The target was a four helix bundle protein from bacteria, and the binder was an antibody Fv made of a VH and a VL domain. Residues are numbered sequentially along each chain.

Target sequence: MGDSSFRDLKVWQRAIELSVAIYRMTGAFPREEMYGLTAQLRRADVSIASNIAEGYGRMSAKEYTYFLGIARGSTLEVQTHLVIAKELGFADEANLQRTEGLAHEVGKMLWAMLNKL

Starting design: VH: QVQLVQSGAEVKKPGASVKVSCRASGYDDTDGTVSWVRQAPGQGLEWMGWIGLSFHVPDYSQKLQGRVTMTTDTSTNTVYMELRTLQSDDTAVYYCARTIFPDDGDSESDYKLVWGQGTTVTVSS VL: DVVMTQSPLSLPVTLGQPASISCRSSQSLVDDDGDIKLNWFQQGPGQSPRRLIYKVSNRDSGVPDRFSGSGSGTDFTLKISRVEAEDVGVYYCMQYLESPYTFGGGTKVEIK

Backbone model:
Amino acid sequence: MGDSSFRDLKVWQRAIELSVAIYRMTGAFPREEMYGLTAQLRRADVSIASNIAEGYGRMSAKEYTYFLGIARGSTLEVQTHLVIAKELGFADEANLQRTEGLAHEVGKMLWAMLNKL
Amino acid sequence: QVQLVQSGAEVKKPGASVKVSCRASGYDDTDGTVSWVRQAPGQGLEWMGWIGLSFHVPDYSQKLQGRVTMTTDTSTNTVYMELRTLQSDDTAVYYCARTIFPDDGDSESDYKLVWGQGTTVTVSS
Amino acid sequence: DVVMTQSPLSLPVTLGQPASISCRSSQSLVDDDGDIKLNWFQQGPGQSPRRLIYKVSNRDSGVPDRFSGSGSGTDFTLKISRVEAEDVGVYYCMQYLESPYTFGGGTKVEIK
């Protein structure tokens, strides 16, 4: 019953920034990866912000924790795919470094939210 | 340096309410969680609940459900815990604890749990 | 609620000697992912609590390696390999598998 929205969450806003960076970066990936790494990375990325918003909309702490856990798992998946992209040389270093930084920041935020005591 | 500074000691009569504040300084990330733990004189620790700093869904100990409310004020980086209908067995030191992840951290082992100094609440006639 | 039982309640220890604190839960603390939701806390005299160990055996940042945790399902142990004067205080285990999170009754460690 508040006026706040999941759009006010800093973790959600960072996840959207990450999504923009990922879509921009993967747009330059080899065309052969459209149904490979590009698709996998984009799928994992979209799951992050989606599950943050889902957790926010839940009325119980258990469900909130569950959906944030899924978002954190997807963030780790994104980080793994970024390592693969880096090793294969699919993106320029500056974009990759920025995207990795955003993924790391989102992961830190989610981890802090999930670890209460 | 991250510090949690709690409001000062309170003396209350049975039936009153108390509202304890917990303000963070040296850390501006508002997506973490604050937990509350209390300790009666000479006794052990008792979990009261937690609240997400950006989320509005707290988890309260069932023992305190209906009497406790936790709220946040992100503009001042402060969390409040209000305990209503006080009884003498609510006399305790009340602690807040906050999770932080340092800027240079990259693993679970870098996560820190920071505690406030404690707020003594005394409930007596 | 999950009941956490600690023993001993009081543990006088000679400086430089090992200490061992037991904690037992009324039910398994293993979650669906296989993680064991048990933490250890230390509270020095007049001090706020401090977390020492999370998920049974993982030391928090800044916790000396003389502290170690072990255990399974329902039986857990905190060990101090060589007690120092700064280790005086009360130690608590806590489960966080289910709400309400519950602490053990505490074990007071003293230098004798």
């Amino acid at each position: 019953m508040g006026d706040s929205s999941f759009r006010d969450l800093k973790v959600w806003q960072r996840a959207i920034e990450l999504s923009v960076a990922i879509y921009r970066m993967t747009g330059a990936f080899p065309r052969e990866e459209m149904y490979g790494l590009t698709a996998q990375l984009r799928r994992a990325d979209v799951s992050i912000a989606s599950n943050i918003a889902e957790g926010y909309g839940r009325m119980s702490a258990k469900e909130y924790t569950y959906f944030l856990g899924i978002a954190r798992g997807s963030t780790l998946e994104v980080q793994t795919h970024l390592v693969i992209a880096k090793e294969l040389g699919f993106a320029d270093e500056a974009n990759l470094q920025r995207t990795e930084g955003l993924a790391h920041e989102v992961g830190k935020m989610l981890w802090a939210m999930l670890n209460k005591l | 340096q991250v510090q949690l500074v709690q409001s000062g000691a309170e003396v209350k009569k049975p039936g009153a309410s108390v509202k304890v504040s917990c303000r963070a300084s040296g850390y501006d990330d508002t997506d973490g969680t604050v937990s509350w733990v209390r300790q009666a004189p000479g006794q052990g620790l008792e979990w009261m609940g937690w609240i997400g700093l950006s989320f509005h869904v707290p988890d309260y100990s069932q023992k305190l459900q209906g009497r406790v409310t936790m709220t946040t004020d992100t503009s001042t980086n402060t969390v409040y815990m209000e305990l209503r209908t006080l009884q003498s067995d609510d006399t305790a030191v009340y602690y807040c604890a906050r999770t932080i992840f340092p800027d240079d951290g990259d693993s679970e082992s870098d996560y820190k749990l920071v505690w406030g100094q404690g707020t003594t609440v005394t409930v007596s006639s | 609620d999950v009941v956490m039982t600690q023993s001993p309640l009081s543990l006088p220890v000679t400086l430089g000697q090992p200490a061992s604190i037991s904690c037992r839960s009324s039910q398994s603390l293993v979650d669906d992912d296989g993680d064991i939701k048990l933490n250890w806390f230390q509270q020095g005299p007049g001090q706020s609590p401090r977390r020492l160990i999370y998920k049974v055996s993982n030391r928090d940042s800044g916790v000396p390696d003389r502290f170690s945790g072990s255990g399974s399902g329902t039986d857990f142990t905190l060990k101090i390999s060589r007690v120092e004067a700064e280790d005086v205080g009360v130690y608590y285990c806590m489960q966080y598998l289910e709400s309400p999170y519950t602490f053990g009754g505490g074990t007071k460690v003293e230098i004798k």

In the starting model, VH supplied most of the interface. From CDR-H1, Asp31 lay against target Lys10, Thr33 touched target Lys116, and Ser35 hydrogen-bonded to the backbone of target Lys116. From CDR-H2, Trp50 covered target Ala61, Tyr64 and Lys116, while Phe55 sat among target Leu9, Tyr56, Tyr64, Leu68 and Met113. CDR-H3 ran along target Lys108 and Trp111, where Asp103 and Gly105 made backbone hydrogen bonds to Lys108, and Glu108 and Tyr111 met Trp111. VL had a smaller share, centred on target Leu117, which Asn39, Phe41, Arg51 and Met94 all contacted. Whether a swap helped or hurt binding was computed, as were the structures; no experiment has confirmed either.

Each mutant was compared with the baseline, meaning the best design up to that point. The first mutant carried Asp31→Thr in CDR-H1 of VH, and it scored level with the baseline, which was kept. The acid's contact with target Lys10 gave way to one between Thr31 and target Met109, and VH Phe55 also reached target Gly55. Losing a charge beside a lysine may have been offset by these small nonpolar contacts.

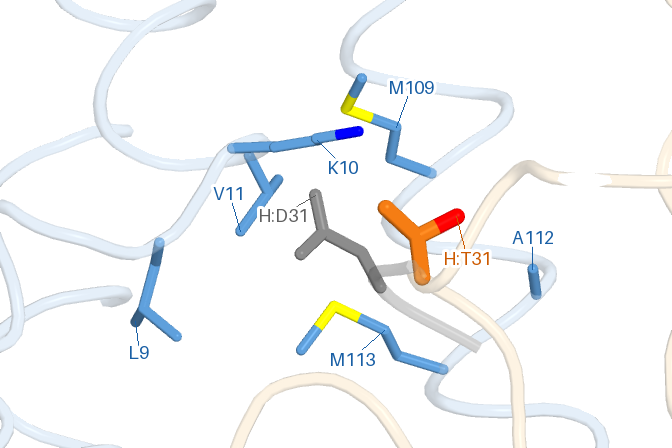
VH Asp31→Thr, with the old side chain in gray, the new one in orange and target residues, including Lys10 and Met109, in blue. Only one of the repeated predictions is pictured each time, with dashes for its possible hydrogen bonds; the text goes by what most predictions agree on, which may be fewer bonds.

Thr33→Ser, also in CDR-H1 of VH, left the predicted binding essentially unchanged, so the baseline stayed as it was. Thr33 had rested on target Lys116; the smaller Ser33 kept only a marginal contact there. The methyl group removed by this swap probably contributed little.

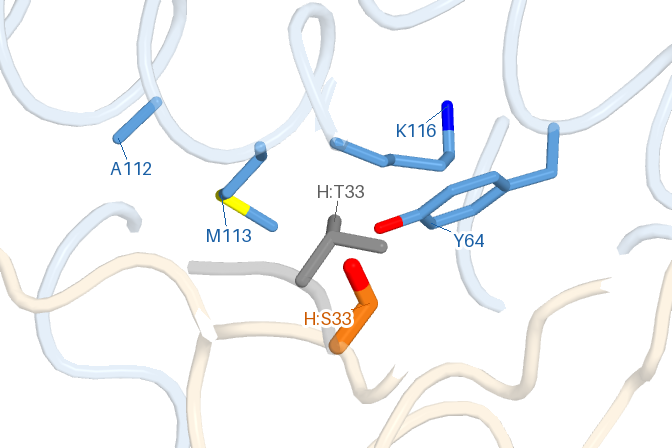
VH Thr33→Ser beside target Tyr64, Ala112, Met113 and Lys116.

Asp106→Ser, in CDR-H3 of VH, was expected to bind about as well as the baseline and was not carried forward. Asp106 had been only marginally in contact with target His104. Ser106 instead made a hydrogen bond to target Lys108 through its own backbone, a contact that does not depend directly on side-chain chemistry. The added bond brought no visible gain in the score.

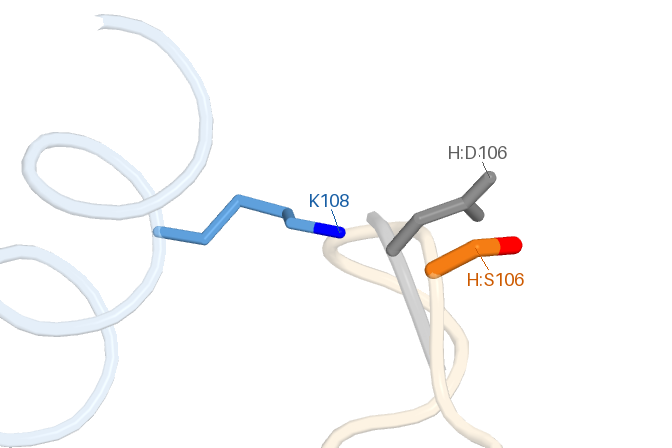
VH Asp106→Ser near target Lys108, with the old binder laid onto the new pose.

Phe55→Tyr, in CDR-H2 of VH, gave a mutant that was neither superior nor inferior by the score, and the baseline was retained. Tyr55 kept every target contact of the phenylalanine, added one with target Gly55, and hydrogen-bonded to the backbone of target Ile52. Both side chains are aromatic and similar in size, which probably explains the tie; the extra polar contact did not register as an advantage.

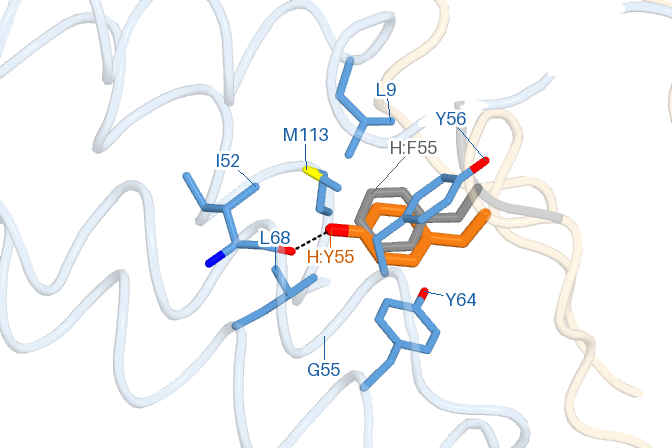
VH Phe55→Tyr among target Leu9, Ile52, Gly55, Tyr56, Tyr64, Leu68 and Met113.

Asp106→Tyr returned to CDR-H3 of VH with a much larger side chain, and its predicted affinity was on a par with the baseline, which again stood. Tyr106 lay against target His104 and hydrogen-bonded to it, where the aspartate had hardly touched it. Elsewhere, VH Val57 lost its contact with target Ser60. The gain and the loss may have roughly cancelled.

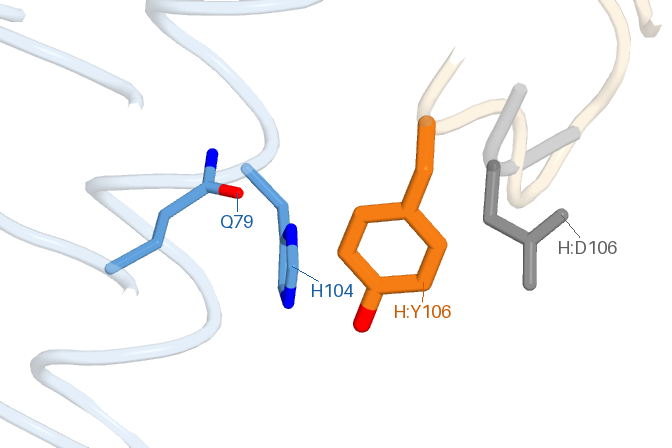
VH Asp106→Tyr, drawn with target Gln79 and His104.

Thr33→Val, in CDR-H1 of VH, was expected to be a stronger binder than the baseline, and it became the new baseline. Val33 kept the contact with target Lys116 and added one with target Met113. Valine is close to threonine in size but lacks the hydroxyl, so a fully nonpolar side chain probably suited the methionine better.

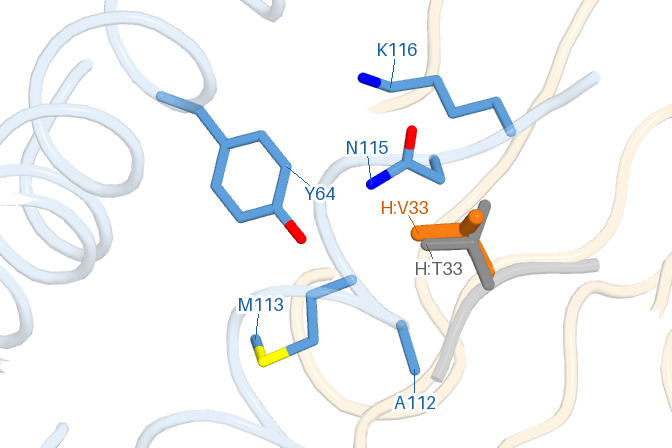
VH Thr33→Val beside target Tyr64, Ala112, Met113, Asn115 and Lys116.

Asp31→Glu was tried with Val33 in place, and it scored much the same as the baseline, which did not change. Asp31 now hydrogen-bonded to the backbone of target Lys10 and Val11 and touched Lys10 and Met113. Glu31 kept the bond to Lys10 but not the one to Val11, and it gained a contact with target Leu9. The two acids carry the same charge, which fits the small difference.

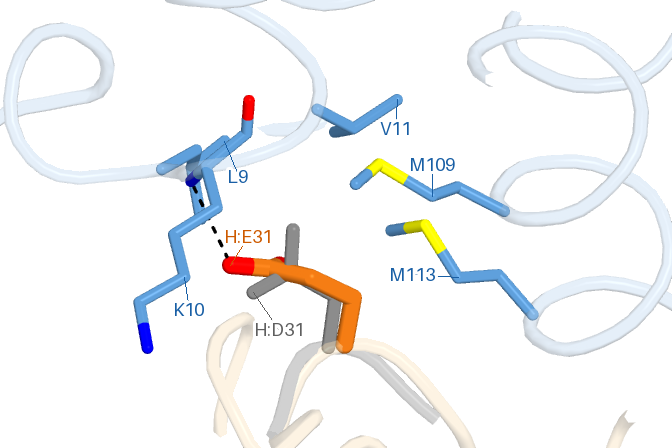
VH Asp31→Glu near target Leu9, Lys10, Val11, Met109 and Met113.

Asp59→Lys, in CDR-H2 of VH, was far inferior by the score, and it was dropped. Asp59 had sat against target Ala61, next in sequence to target Lys62. For the mutant, the modelling gave no dependable placement on the target, so its new contacts cannot be read. Putting a positive charge near a target lysine, in place of a negative one, is a plausible cause.

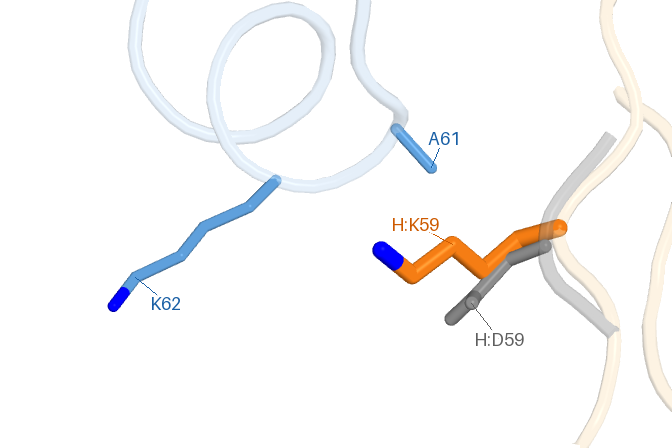
VH Asp59→Lys near target Ala61 and Lys62, with the mutant laid onto the earlier design's pose.

Pro102→Ser, in CDR-H3 of VH, scored about even with the baseline, which was kept. Pro102 had only grazed target Lys108, and Ser102 held no lasting contact. Other contacts appeared: VH Phe55 with target Arg58, a salt bridge between VH Asp110 and target Lys108, and VL Tyr54 with target Trp111. Why these additions did not raise the score is not clear from the contacts.

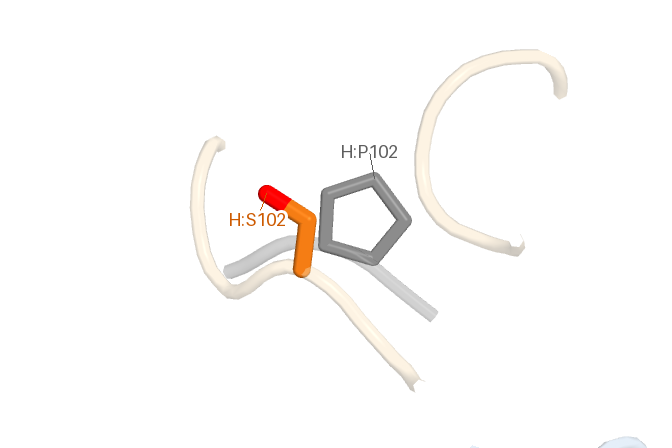
VH Pro102→Ser, with no target residue close enough to be drawn.

Phe55→Asn, in CDR-H2 of VH, was expected to reduce affinity, and the baseline stood. Phe55 had been touching target Leu9, Tyr56 and Tyr64; Asn55 kept the two tyrosines and lost Leu9. New contacts from VH Tyr111 to target Ala112 and from VL Tyr54 to target Trp111 did not make up the difference. A small polar side chain is probably a poor replacement for an aromatic ring in this largely nonpolar setting.

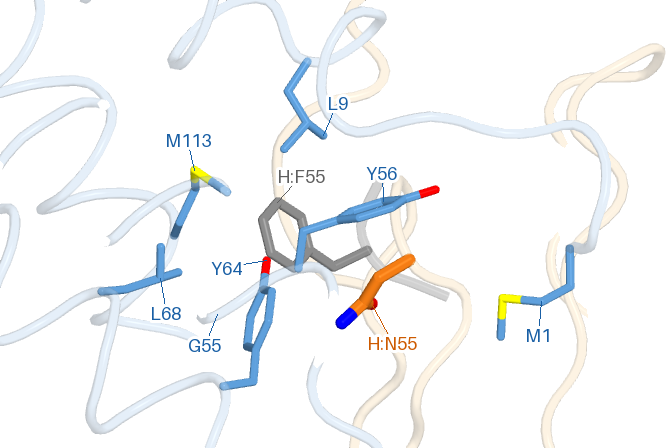
VH Phe55→Asn among target residues including Leu9, Tyr56, Tyr64, Leu68 and Met113.

Trp50→Gln, also in CDR-H2 of VH, scored below the baseline and was set aside. Trp50 had covered target Ala61, Tyr64 and Lys116, whereas Gln50 touched only Lys116. VH Asp31 also lost its contacts with target Lys10 and Val11. VH Phe55, Val57 and Tyr111 each picked up a contact, on target Gly55, Tyr64 and Ala112 respectively, but glutamine probably lacked the broad nonpolar surface needed here.

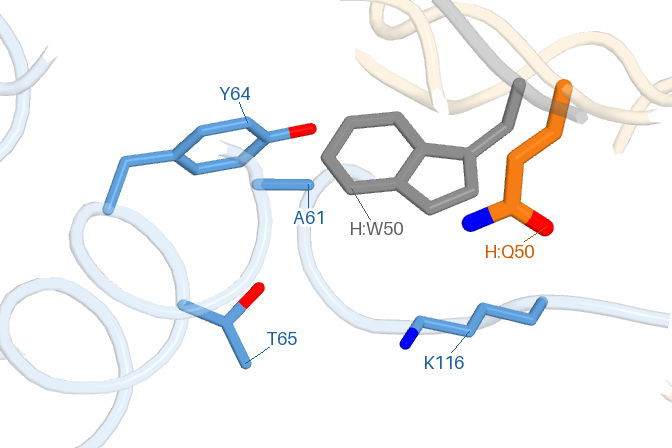
VH Trp50→Gln beside target Ala61, Tyr64, Thr65 and Lys116.

Phe55→Leu gave a mutant whose predicted binding was weaker than the baseline's, so Phe55 remained. Leu55 still touched target Tyr56 and Tyr64 but no longer reached Leu9. Since leucine is nonpolar, greasiness alone seems not to have been enough; the size and aromatic character of phenylalanine probably mattered as well.

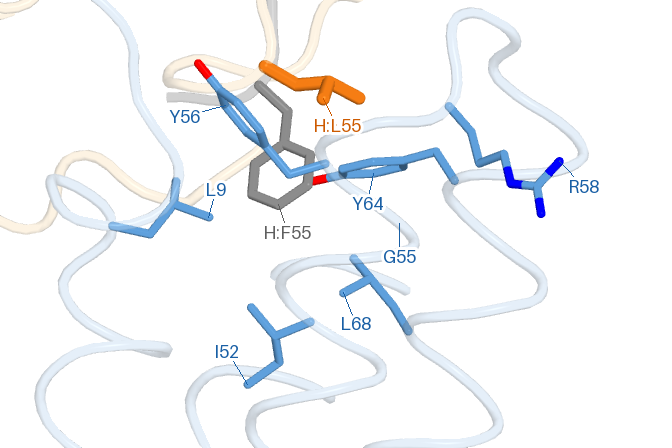
VH Phe55→Leu near target residues including Leu9, Tyr56, Arg58, Tyr64 and Leu68.

Phe101→Pro, in CDR-H3 of VH, scored above the baseline and replaced it. Phe101 had touched target Lys108; Pro101 kept that contact and added target Ala112. VH Pro102 also came to rest on Lys108, and VH Asp31 on target Val11. The compact, rigid proline may have suited this stretch of the loop better than a large aromatic ring, though the contacts alone do not prove it.

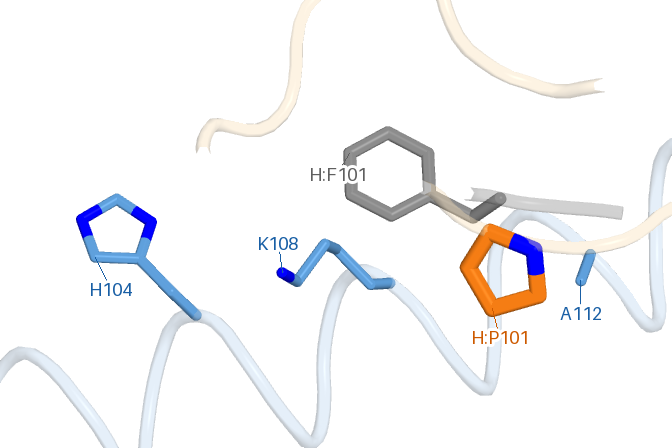
VH Phe101→Pro beside target His104, Lys108 and Ala112.

Ser109→Asn, in CDR-H3 of VH, was inferior by the score, and the baseline was unchanged. Neither side chain held a lasting contact with the target. The one recorded difference was at a distance, where VH Asp31 lost its contact with target Val11. That is too little to explain the drop.

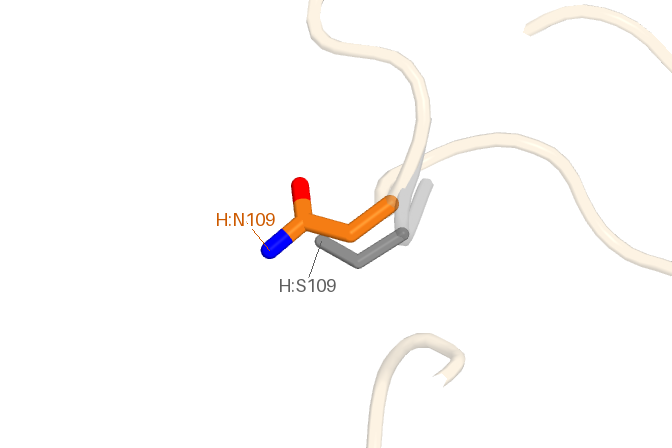
VH Ser109→Asn, with no target residue close enough to be drawn.

Tyr111→Val, in CDR-H3 of VH, was expected to be a much weaker binder, and it was rejected. Tyr111 had spanned target Lys108, Trp111 and Ala112, while Val111 reached only Trp111. Contacts from VH Pro101 to Lys108 and from VH Asp31 to target Val11 also went. VH Val37 gained target Leu117, but VL Lys55 came close to target Arg72, which has the same charge. The loss of a large aromatic side chain probably weighed most.

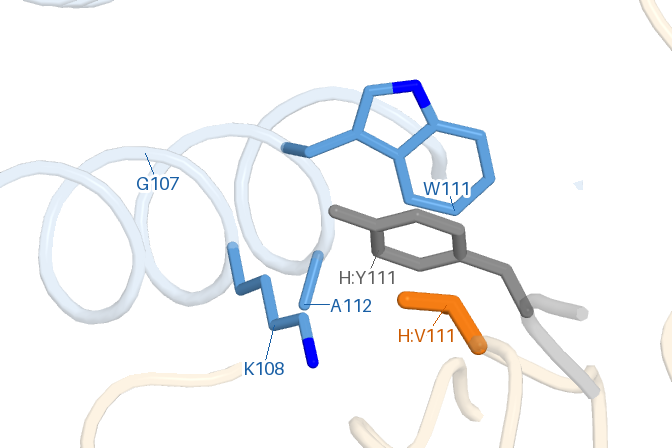
VH Tyr111→Val beside target Gly107, Lys108, Trp111 and Ala112.

Trp50→Leu, in CDR-H2 of VH, scored far below the baseline, which kept its tryptophan. Leu50 held on to target Lys116 but lost Ala61 and Tyr64, and VH Asp31 let go of target Leu9 and Lys10. VH Phe55 gained target Leu9, Gly55 and Leu68 without rescuing the score. Leucine is nonpolar but much smaller than tryptophan, so reach was probably what it lacked.

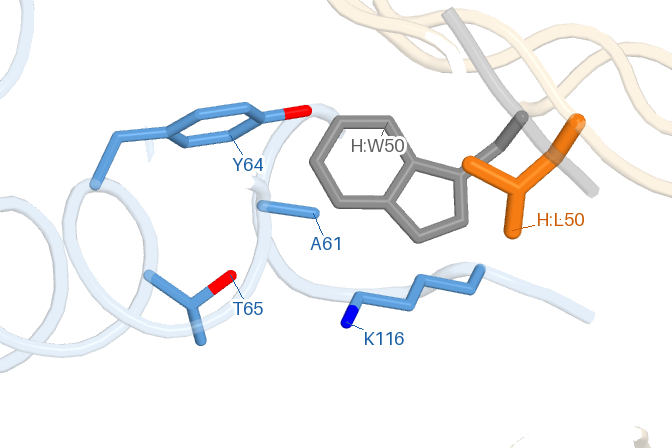
VH Trp50→Leu beside target Ala61, Tyr64, Thr65 and Lys116.

Ser54→Gly, in CDR-H2 of VH, was predicted to bind more strongly than the baseline and took its place. Residue 54 itself only brushed target Leu9 and Tyr56, both before and after. The new contacts came from its neighbours: VH Phe55 reached target Leu9 and Gly55, and VH Val33 reached target Tyr64. Removing the small polar side chain may have let Phe55 settle more closely.

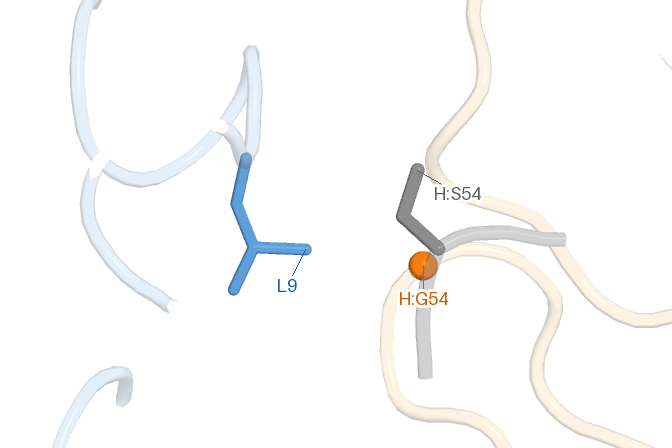
VH Ser54→Gly, drawn with target Leu9.

The overall best was therefore the design carrying Thr33→Val + Ser54→Gly + Phe101→Pro, all in VH. It was predicted to be a far stronger binder than the starting design.

Final design: VH: QVQLVQSGAEVKKPGASVKVSCRASGYDDTDGVVSWVRQAPGQGLEWMGWIGLGFHVPDYSQKLQGRVTMTTDTSTNTVYMELRTLQSDDTAVYYCARTIPPDDGDSESDYKLVWGQGTTVTVSS VL: DVVMTQSPLSLPVTLGQPASISCRSSQSLVDDDGDIKLNWFQQGPGQSPRRLIYKVSNRDSGVPDRFSGSGSGTDFTLKISRVEAEDVGVYYCMQYLESPYTFGGGTKVEIK

In its model, Phe55 again touched target Leu9, Gly55, Tyr56, Tyr64, Leu68 and Met113, and Val33 met Tyr64, Met113 and Lys116. Pro101 and Pro102 both lay on target Lys108, and VH Asp28 formed a salt bridge with target Lys10.

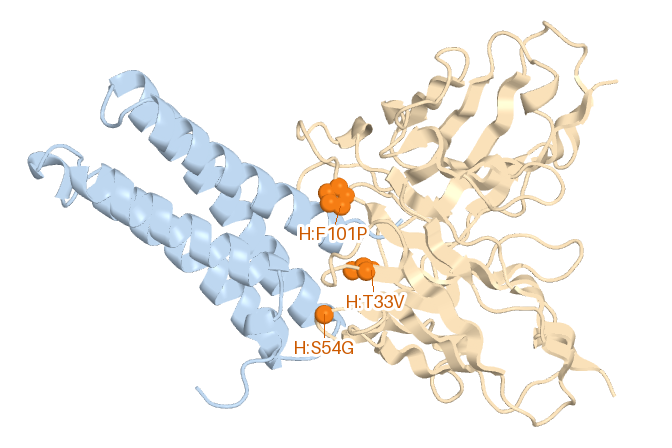
The whole final complex, with the target in pale blue, the binder in pale orange and the side chains that differ from the start as orange spheres.

Taken together, the predictions favored a binder that covers this target's nonpolar and aromatic surface with large VH side chains. Position 50 favored tryptophan over glutamine and, by a wider margin, over leucine. Position 55 favored an aromatic residue: phenylalanine and tyrosine tied, while asparagine and leucine both scored lower. At position 111, tyrosine was strongly preferred to valine, the only alternative tried. Smaller adjustments also counted. Valine at 33 was favored over threonine, which had tied with serine, and proline at 101 over phenylalanine. Glycine at 54 was favored over serine, apparently through its neighbours.

The clearest thing to avoid was lysine at position 59, close to target Lys62, where aspartate was much preferred. Asparagine at 109 was also disfavored, for reasons the contacts do not show. Position 31 accepted aspartate, glutamate or threonine, so an acid facing target Lys10 was compatible with binding but not shown to be essential. Position 106 tolerated aspartate, serine and tyrosine, and position 102 proline or serine, which suggests that new contacts there need not improve the score. VH Glu108 and the VL residues around target Leu117 were never varied; their contacts make them reasonable to keep, but their importance remains untested.